The starting design is a 66-residue minibinder whose first two helices lie against its target, a bacterial cupin type-2 domain-containing protein.

Target sequence: MTTIPKIPRRIVTGHKNGKSVIAEDAIVNNVSEDFPGLVISDIWSTDSMPVDLEKETRIPNTAIPHTPVNGSYFRYVHIPPDKDLGIMPTSAGEPHPLMHQTQTLDYIIILSGEIYLILEEGETLLKAGDIVVQRGTNHAWSNRSDTPCIQLAILLDAKK

Starting binder sequence: SEKEWHDRYYRSAMNGLSYRIKNGKIDEEWVEKYRKFLLKRGKYYTPEERERFRKLIEKAEEVVKR

Modelled complex:
């Protein structure tokens, strides 16, 4: 089916005696499944800009991201088909159940599968290789296919 | 609102569990996912909602035993 894993390997570089090294190399184990079937892997976060390369920042891995003030949050998301989440087609004018907004600039990459990006006005189908720049807009992700979608998301704290 | 968010989660989880039972897509792994959901989020639901969910989980457990 797909070669892209549900939960990824993560490599983190660092320094030992002033030389660059591999500091971590493992399958991510900070993984949330607060909603059955929706699997979120926490990759990295920062809490300042410019980033402090000496500081490890960790935040709670929750379904709704809580990007640190002046920081960033990097997550890897396995999104099952809507029907597997129990999400039914909505009536005209009724928002998608998972429609939400964060005050962030989001870089979104689709690694595997397909998914609809739903906005208040309009929607578009995304496939593997597609990229979204989401500028703090109210939105939902709707997987109308029969296969999971793998999505990378990098969220940058933003001001209005 | 916070209540609307919890209500949406409850409905979607109930629908998802029902879908899996009805379509033969339920196994012990999925039953455990729904047990954990109720354990973690049950505090946001009424006693009636919790009991309804629990009964549906029990139905799933019986299907998996076969």
């Amino acid at each position: 089916m797909t070669t892209i894993p549900k939960i990824p390997r993560r490599i983190v570089t660092g320094h030992k005696n002033g030389k660059s090294v591999i500091a971590e190399d493992a399958i991510v184990n900070n993984v949330s499944e607060d909603f059955p079937g929706l699997v979120i892997s926490d990759i990295w976060s920062t809490d300042s800009m410019p980033v402090d390369l000496e500081k490890e920042t960790r935040i709670p891995n929750t379904a709704i991201p809580h990007t640190p003030v002046n920081g960033s949050y990097f997550r890897y998301v396995h999104i099952p088909p809507d029907k597997d989440l129990g999400i039914m087609p909505t009536s005209a004018g009724e928002p998608h159940p998972l429609m939400h907004q964060t005050q962030t600039l989001d870089y979104i990459i689709i690694l595997s599968g397909e998914i609809y990006l739903i906005l208040e006005e309009g929607e578009t189908l995304l496939k593997a290789g597609d990229i979204v720049v989401q500028r703090g807009t109210n939105h939902a992700w709707s997987n109308r296919s029969d296969t999971p979608c793998i999505q990378l998301a990098i969220l940058l704290d933003a001001k209005k | 609102s916070e209540k609307e968010w919890h209500d949406r989660y409850y409905r979607s989880a109930m629908n998802g569990l029902s879908y899996r039972i009805k379509n033969g897509k339920i196994d012990e792994e999925w039953v455990e996912k729904y047990r954990k959901f109720l354990l973690k989020r049950g505090k946001y639901y009424t006693p009636e909602e919790r009991e309804r969910f629990r009964k549906l989980i029990e139905k799933a457990e019986e299907v998996v035993k076969r």

All structures and outcomes here are computed predictions, and no affinity has been measured.

The binder gathers around a target loop bearing Phe35 and Pro36. Its Tyr9, Ser12 and Ala13, on helix 1, meet the phenylalanine; Trp30 and Tyr34, on helix 2, meet the proline; and Phe37 touches both. Nearby, binder Lys33 and Lys40 form salt bridges with target Glu33 and Asp34, respectively. Helix 1 also reaches target Ile64, Lys83, Gly86 and Pro97. Each mutant is built on and compared with the baseline, the best design up to that point.

The first mutant changes asparagine 15 to glutamate, glycine 16 to leucine, tyrosine 19 to aspartate and lysine 40 to glutamate. Relative to the baseline, it is predicted to strongly disfavor complex formation. Binder Asn15 and Tyr19 originally rest on target Gly86 and Lys83, while Gly16 grazes target Leu85 and Gly86. The mutant cannot be placed reliably. Crowding at position 16 is one possible cause, and repulsion between the new Glu40 and target Asp34 is another.

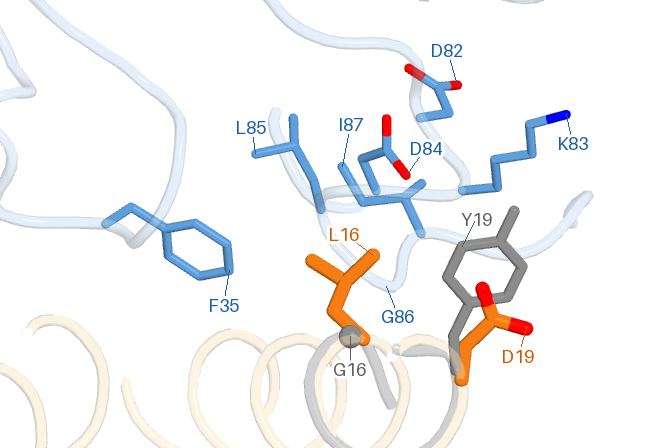
Glycine 16 to leucine and tyrosine 19 to aspartate, overlaid on the baseline pose near target Lys83, Leu85 and Gly86, with old side chains gray, new ones orange and target residues blue. Here and below, any dashes link polar atoms that lie close in one sampled model; the discussion ignores those that don't recur across predictions.

The next mutant combines arginine 8 to leucine, asparagine 15 to isoleucine, glycine 16 to lysine and tyrosine 34 to histidine. The prediction reads as a probable loss in affinity. In the baseline, Arg8 lies against target Pro97 and Tyr34 against target Pro36, with the other two residues near target Gly86. Separate patches thus change together, and no dependable pose shows which matters.

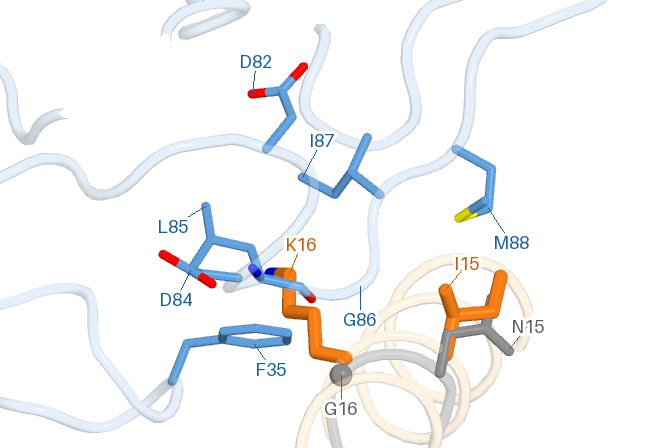
Glycine 16 to lysine and asparagine 15 to isoleucine, overlaid on the baseline pose near target Leu85, Gly86 and Ile87.

Helix 2 is changed by lysine 33 to glutamate and arginine 41 to glutamate. What follows for predicted binding is severe impairment. Binder Lys33 normally pairs with target Glu33, and Arg41 just reaches target Asp34. The new arrangement is uncertain, but carboxylates facing this acidic stretch would be expected to repel it.

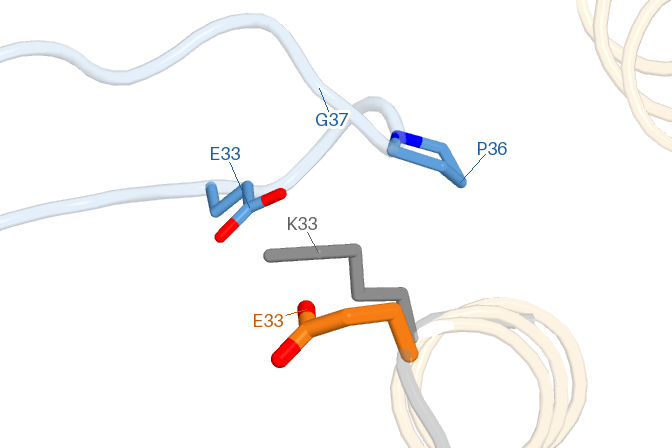
Lysine 33 to glutamate, overlaid on the baseline pose beside target Glu33, Pro36 and Gly37.

Helix 1 receives serine 12 to tyrosine, glycine 16 to methionine, tyrosine 19 to glutamine and arginine 20 to tyrosine. In the model, this set seems to weigh heavily against complex formation. The original Ser12 touches target Phe35, and the others line the target from Lys83 to Gly86. The added bulk may not fit, although the mutant's placement is too doubtful to tell.

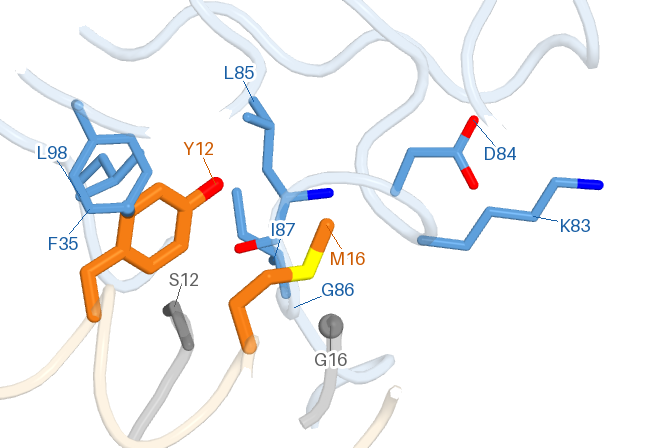
Serine 12 to tyrosine and glycine 16 to methionine, near target Phe35, Leu85, Ile87 and Leu98.

Another mutant pairs tyrosine 45 to tryptophan, in a binder loop, with glutamate 49 to glutamine, in helix 3. The computed result is a probable gain in affinity. Neither position keeps contact with the target before or after. Elsewhere, hydrogen bonds appear from binder Tyr9 to target Asp34, and from binder Ser12 and Arg41 to the backbones of target Pro97 and Asp34, respectively. The effect is presumably indirect, and the contacts do not reveal its origin. Both replacements enter the baseline.

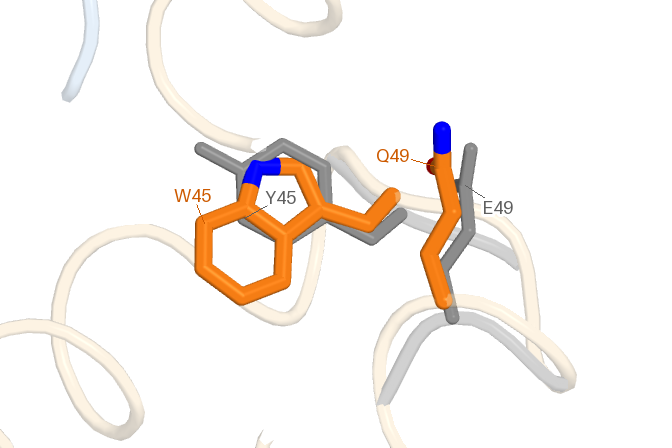
Tyrosine 45 to tryptophan and glutamate 49 to glutamine, with the old binder overlaid on the new pose and no target residue near enough to draw.

This baseline is altered by arginine 20 to glutamate and lysine 40 to phenylalanine. The expected consequence is much weaker binding. Arg20 and Lys40 donate hydrogen bonds to the backbones of target Asp84 and Glu33, respectively. Neither new side chain can do so, which may explain why no convincing complex emerges.

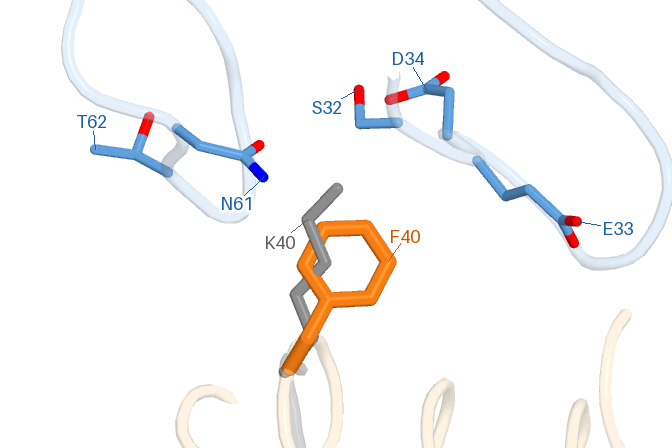
Lysine 40 to phenylalanine, overlaid on the baseline pose near target Glu33 and Asp34.

A single replacement, tyrosine 34 to methionine, comes next. It is predicted to disfavor complex formation sharply. The tyrosine lies against target Pro36, and aromatic faces make good partners for proline rings. The mutant has no trustworthy pose, suggesting that a flexible hydrophobic chain cannot stand in for that flat surface.

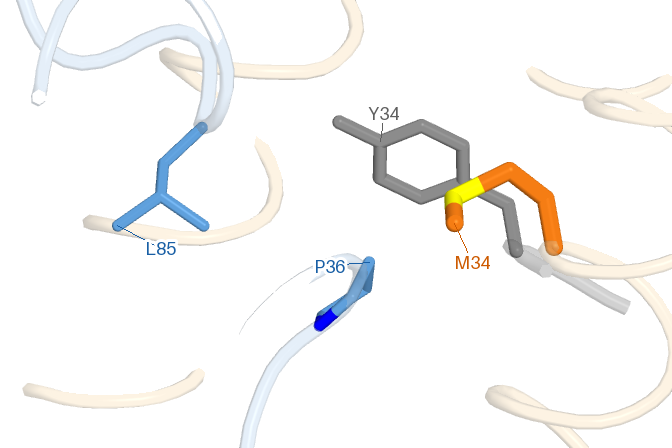
Tyrosine 34 to methionine, overlaid on the baseline pose near target Pro36 and Leu85.

Tyrosine 9 to lysine is combined with lysine 33 to glutamine. The modelled verdict is probably a large loss in affinity. Binder Tyr9 touches target Phe35 and hydrogen-bonds to target Asp34, while Lys33 pairs with target Glu33. The new contacts are unresolved, but losing either the ring or the salt bridge could loosen the hold on this loop.

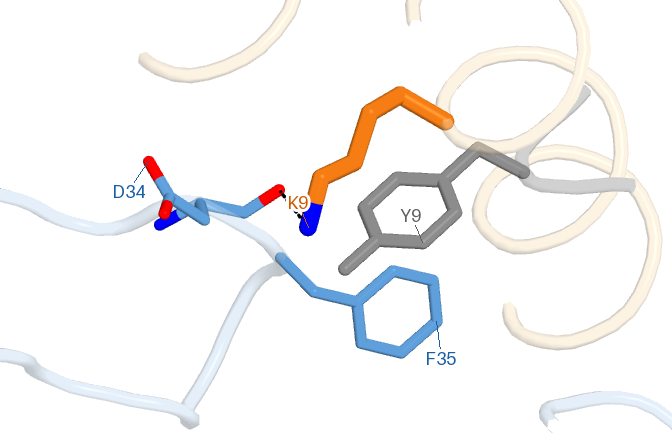
Tyrosine 9 to lysine, beside target Asp34 and Phe35.

The binder is next changed by tryptophan 30 to tyrosine. What follows is impairment of predicted binding. Both rings lie against target Pro36 and Gly37. Binder Lys40 gains a salt bridge with target Asp34, while Arg41 loses its hydrogen bond to that residue's backbone. These contacts do not clearly explain the decline.

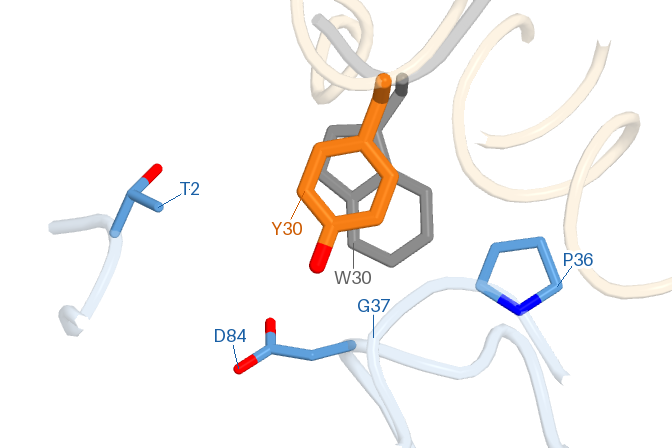
Tryptophan 30 to tyrosine, near target Pro36, Gly37 and Asp84.

Alanine 13 to glutamine accompanies phenylalanine 37 to methionine. Relative to the baseline, the pair is computed to make complex formation far less favorable. Both original residues touch target Phe35, and binder Phe37 also covers target Pro36. With no reliable pose, the cause could be a longer polar chain in a tight space, the missing ring, or both.

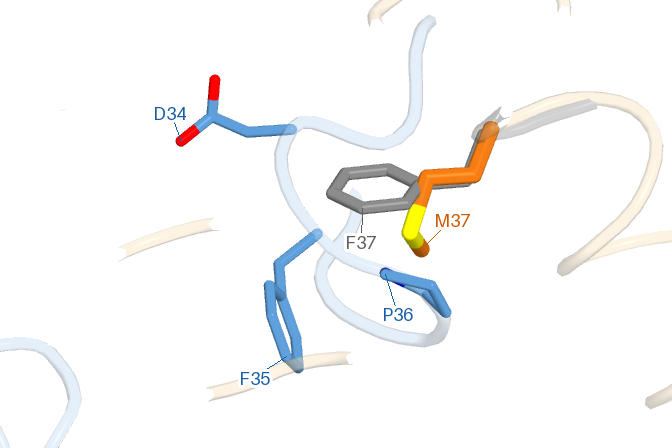
Phenylalanine 37 to methionine, overlaid on the baseline pose beside target Asp34, Phe35 and Pro36.

The next mutant carries arginine 8 to glutamate and tyrosine 19 to glycine. A loss in affinity is the likely reading of the prediction. Arg8 rests on target Pro97 and Leu98 and hydrogen-bonds to the Met99 backbone, whereas Glu8 meets target His100. Position 19 gives up target Met88 and only brushes Gly86. Binder Asn15, Arg20 and Trp30 find new contacts, but Tyr9 and Ala13 leave target Phe35, apparently a poor exchange.

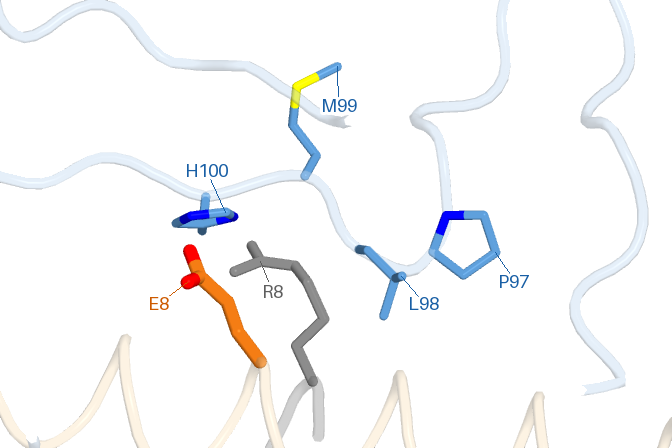
Arginine 8 to glutamate, near target Pro97, Leu98, Met99 and His100.

The baseline now receives arginine 8 to phenylalanine, tyrosine 9 to alanine, arginine 20 to isoleucine and arginine 41 to tyrosine. Modelled binding suffers greatly. Each original side chain hydrogen-bonds to the target, and Arg41 also forms a salt bridge with target Asp34. The mutant finds no settled position, plausibly because so much polar anchoring changes at once.

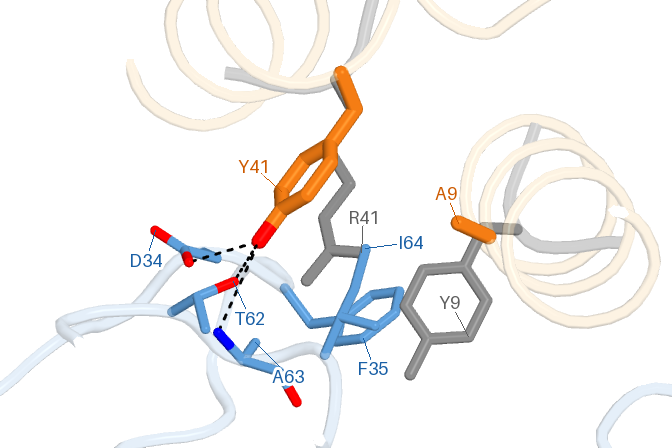
Arginine 41 to tyrosine and tyrosine 9 to alanine, near target Asp34, Phe35 and Ile64.

Arginine 8 to glutamine is paired with arginine 20 to isoleucine. In the prediction, they seem to strongly disfavor complex formation. The arginines' hydrogen bonds to the backbones of target Met99 and Asp84 give way to glancing contacts, and binder Arg41 loses its bond to the target Asp34 backbone. Glutamine may lack the reach, and isoleucine has no side-chain donor.

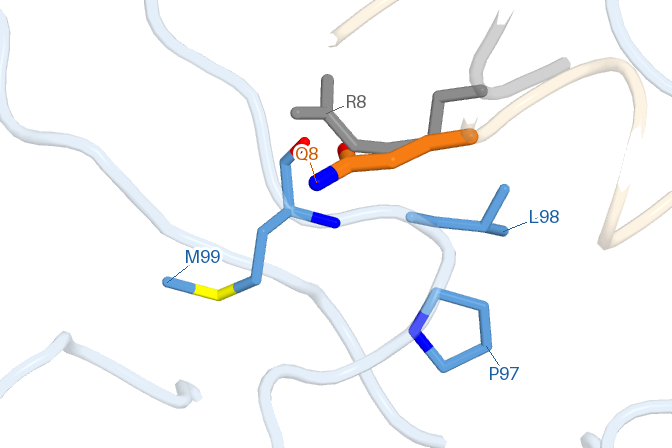
Arginine 8 to glutamine, beside target Pro97, Leu98 and Met99.

Serine 12 to methionine is tested alone. The prediction points to a probable gain in affinity. Serine touches target Phe35 and hydrogen-bonds to the Pro97 backbone; methionine gives up that bond but reaches target Phe35, Leu85, Ile87 and Leu98. Its flexible, nonpolar chain appears to suit this hydrophobic cluster. The pose shifts, with binder Asn15 and Tyr19 meeting target Gly86 and Lys83, and Arg20 trading its backbone bond for a salt bridge with target Asp84. Met12 joins the baseline.

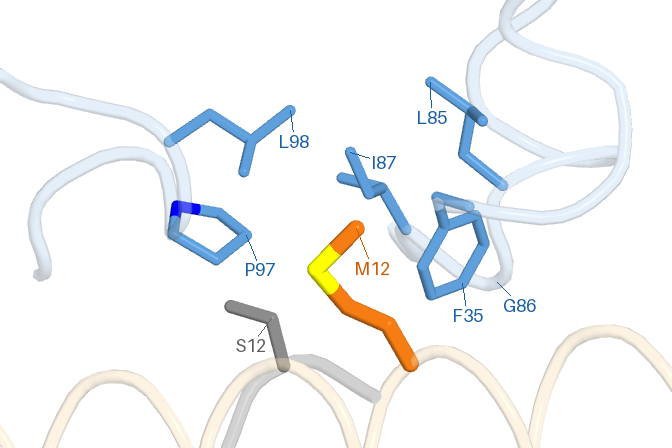
Serine 12 to methionine, among target Phe35, Leu85, Ile87 and Leu98.

The binder is then changed by tryptophan 30 to methionine, tyrosine 34 to phenylalanine, arginine 41 to phenylalanine and phenylalanine 53 to leucine. What follows for predicted binding is enhancement. Met30 keeps target Pro36 but releases Gly37, and Phe34 preserves a ring against that proline. Phe41 rests on target Asp34 in place of a salt bridge, while position 53, in helix 3, still makes no lasting target contact. Binder Arg20 exchanges its salt bridge for packing and a backbone hydrogen bond at target Asp84. No one replacement can take the credit, and all four are carried forward.

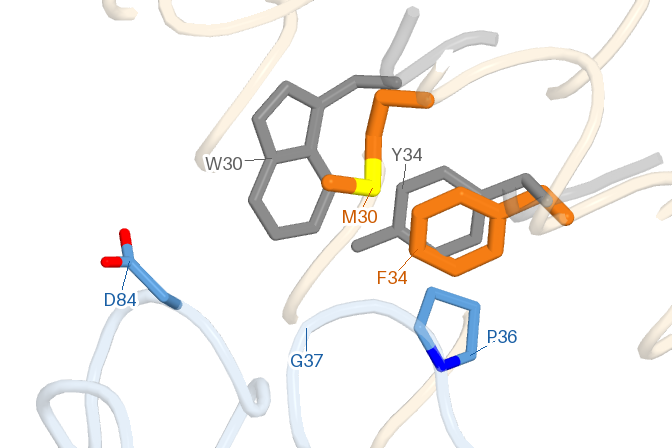
Tryptophan 30 to methionine and tyrosine 34 to phenylalanine, near target Pro36, Gly37 and Asp84.

Methionine 12 to valine comes with alanine 13 to lysine. Relative to the new baseline, they are predicted to greatly disfavor complex formation. The binder adopts a different pose, in which Val12 retains most of methionine's partners but exchanges target Leu85 for Pro97. Lys13 loses alanine's contact with target Phe35 and finds no stable substitute, perhaps because a long, charged chain fits poorly against that ring.

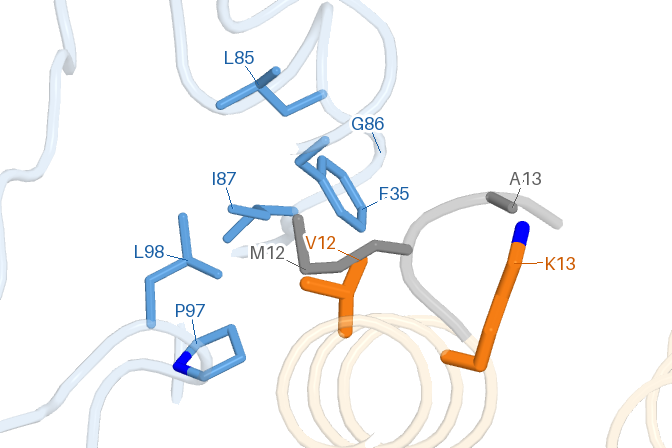
Methionine 12 to valine and alanine 13 to lysine, near target Phe35, Leu85, Ile87 and Pro97.

Another mutant combines tyrosine 9 to isoleucine, methionine 12 to serine, arginine 52 to lysine and lysine 65 to alanine. The computed outlook is a steep loss in affinity. Binder Tyr9 and Met12 both lie against target Phe35, whereas the two helix 3 residues have no persistent target contact. No credible pose results, and reduced packing around Phe35 is the likeliest inference.

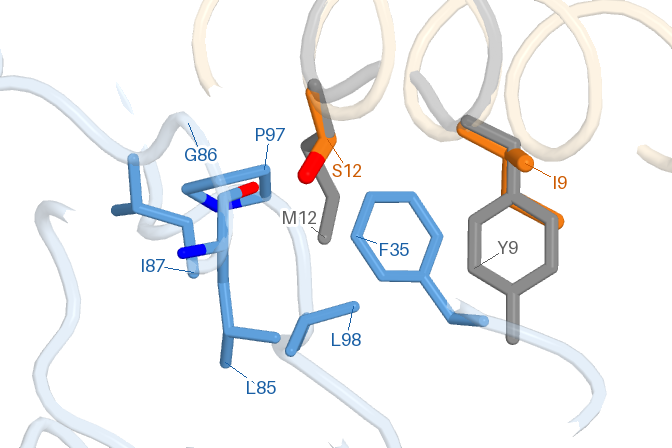
Methionine 12 to serine and tyrosine 9 to isoleucine, overlaid on the baseline pose near target Phe35, Leu85, Ile87 and Leu98.

The best design overall therefore carries Met12, Met30, Phe34, Phe41, Trp45, Gln49 and Leu53. Its interface is modelled with confidence, and it is predicted to bind far better than the starting design.

Final binder sequence: SEKEWHDRYYRMAMNGLSYRIKNGKIDEEMVEKFRKFLLKFGKYWTPEQRERLRKLIEKAEEVVKR

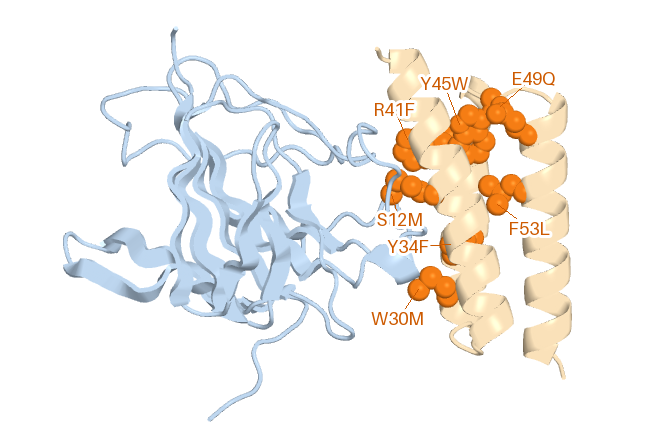
The whole final complex, with the target pale blue, the binder pale orange and side chains that differ from the start as orange spheres.

The predictions favor a binder that surrounds target Phe35 and Pro36 with nonpolar surface. The clearest evidence supports methionine at binder position 12, reaching across to target Leu85, Ile87 and Leu98, and an aromatic ring at position 34, where the hydroxyl appears dispensable. Rings at 9 and 37 and a small residue at 13 also seem preferred, although these were changed only in combination. Position 30 accepts tryptophan or, alongside other replacements, methionine, but fares worse with tyrosine.

Around this core, the predictions favor long, basic side chains on the binder: Arg8 at the target backbone near Pro97, Arg20 at target Asp84, and Lys33 and Lys40 opposite target Glu33 and Asp34. Binder Lys25 also pairs with Asp84 in the final model, though it was never varied. The changes to avoid, by these predictions, are those that put carboxylates opposite the acidic target residues, shorten the arginines at 8 and 20, or bring charge into the packing around Phe35.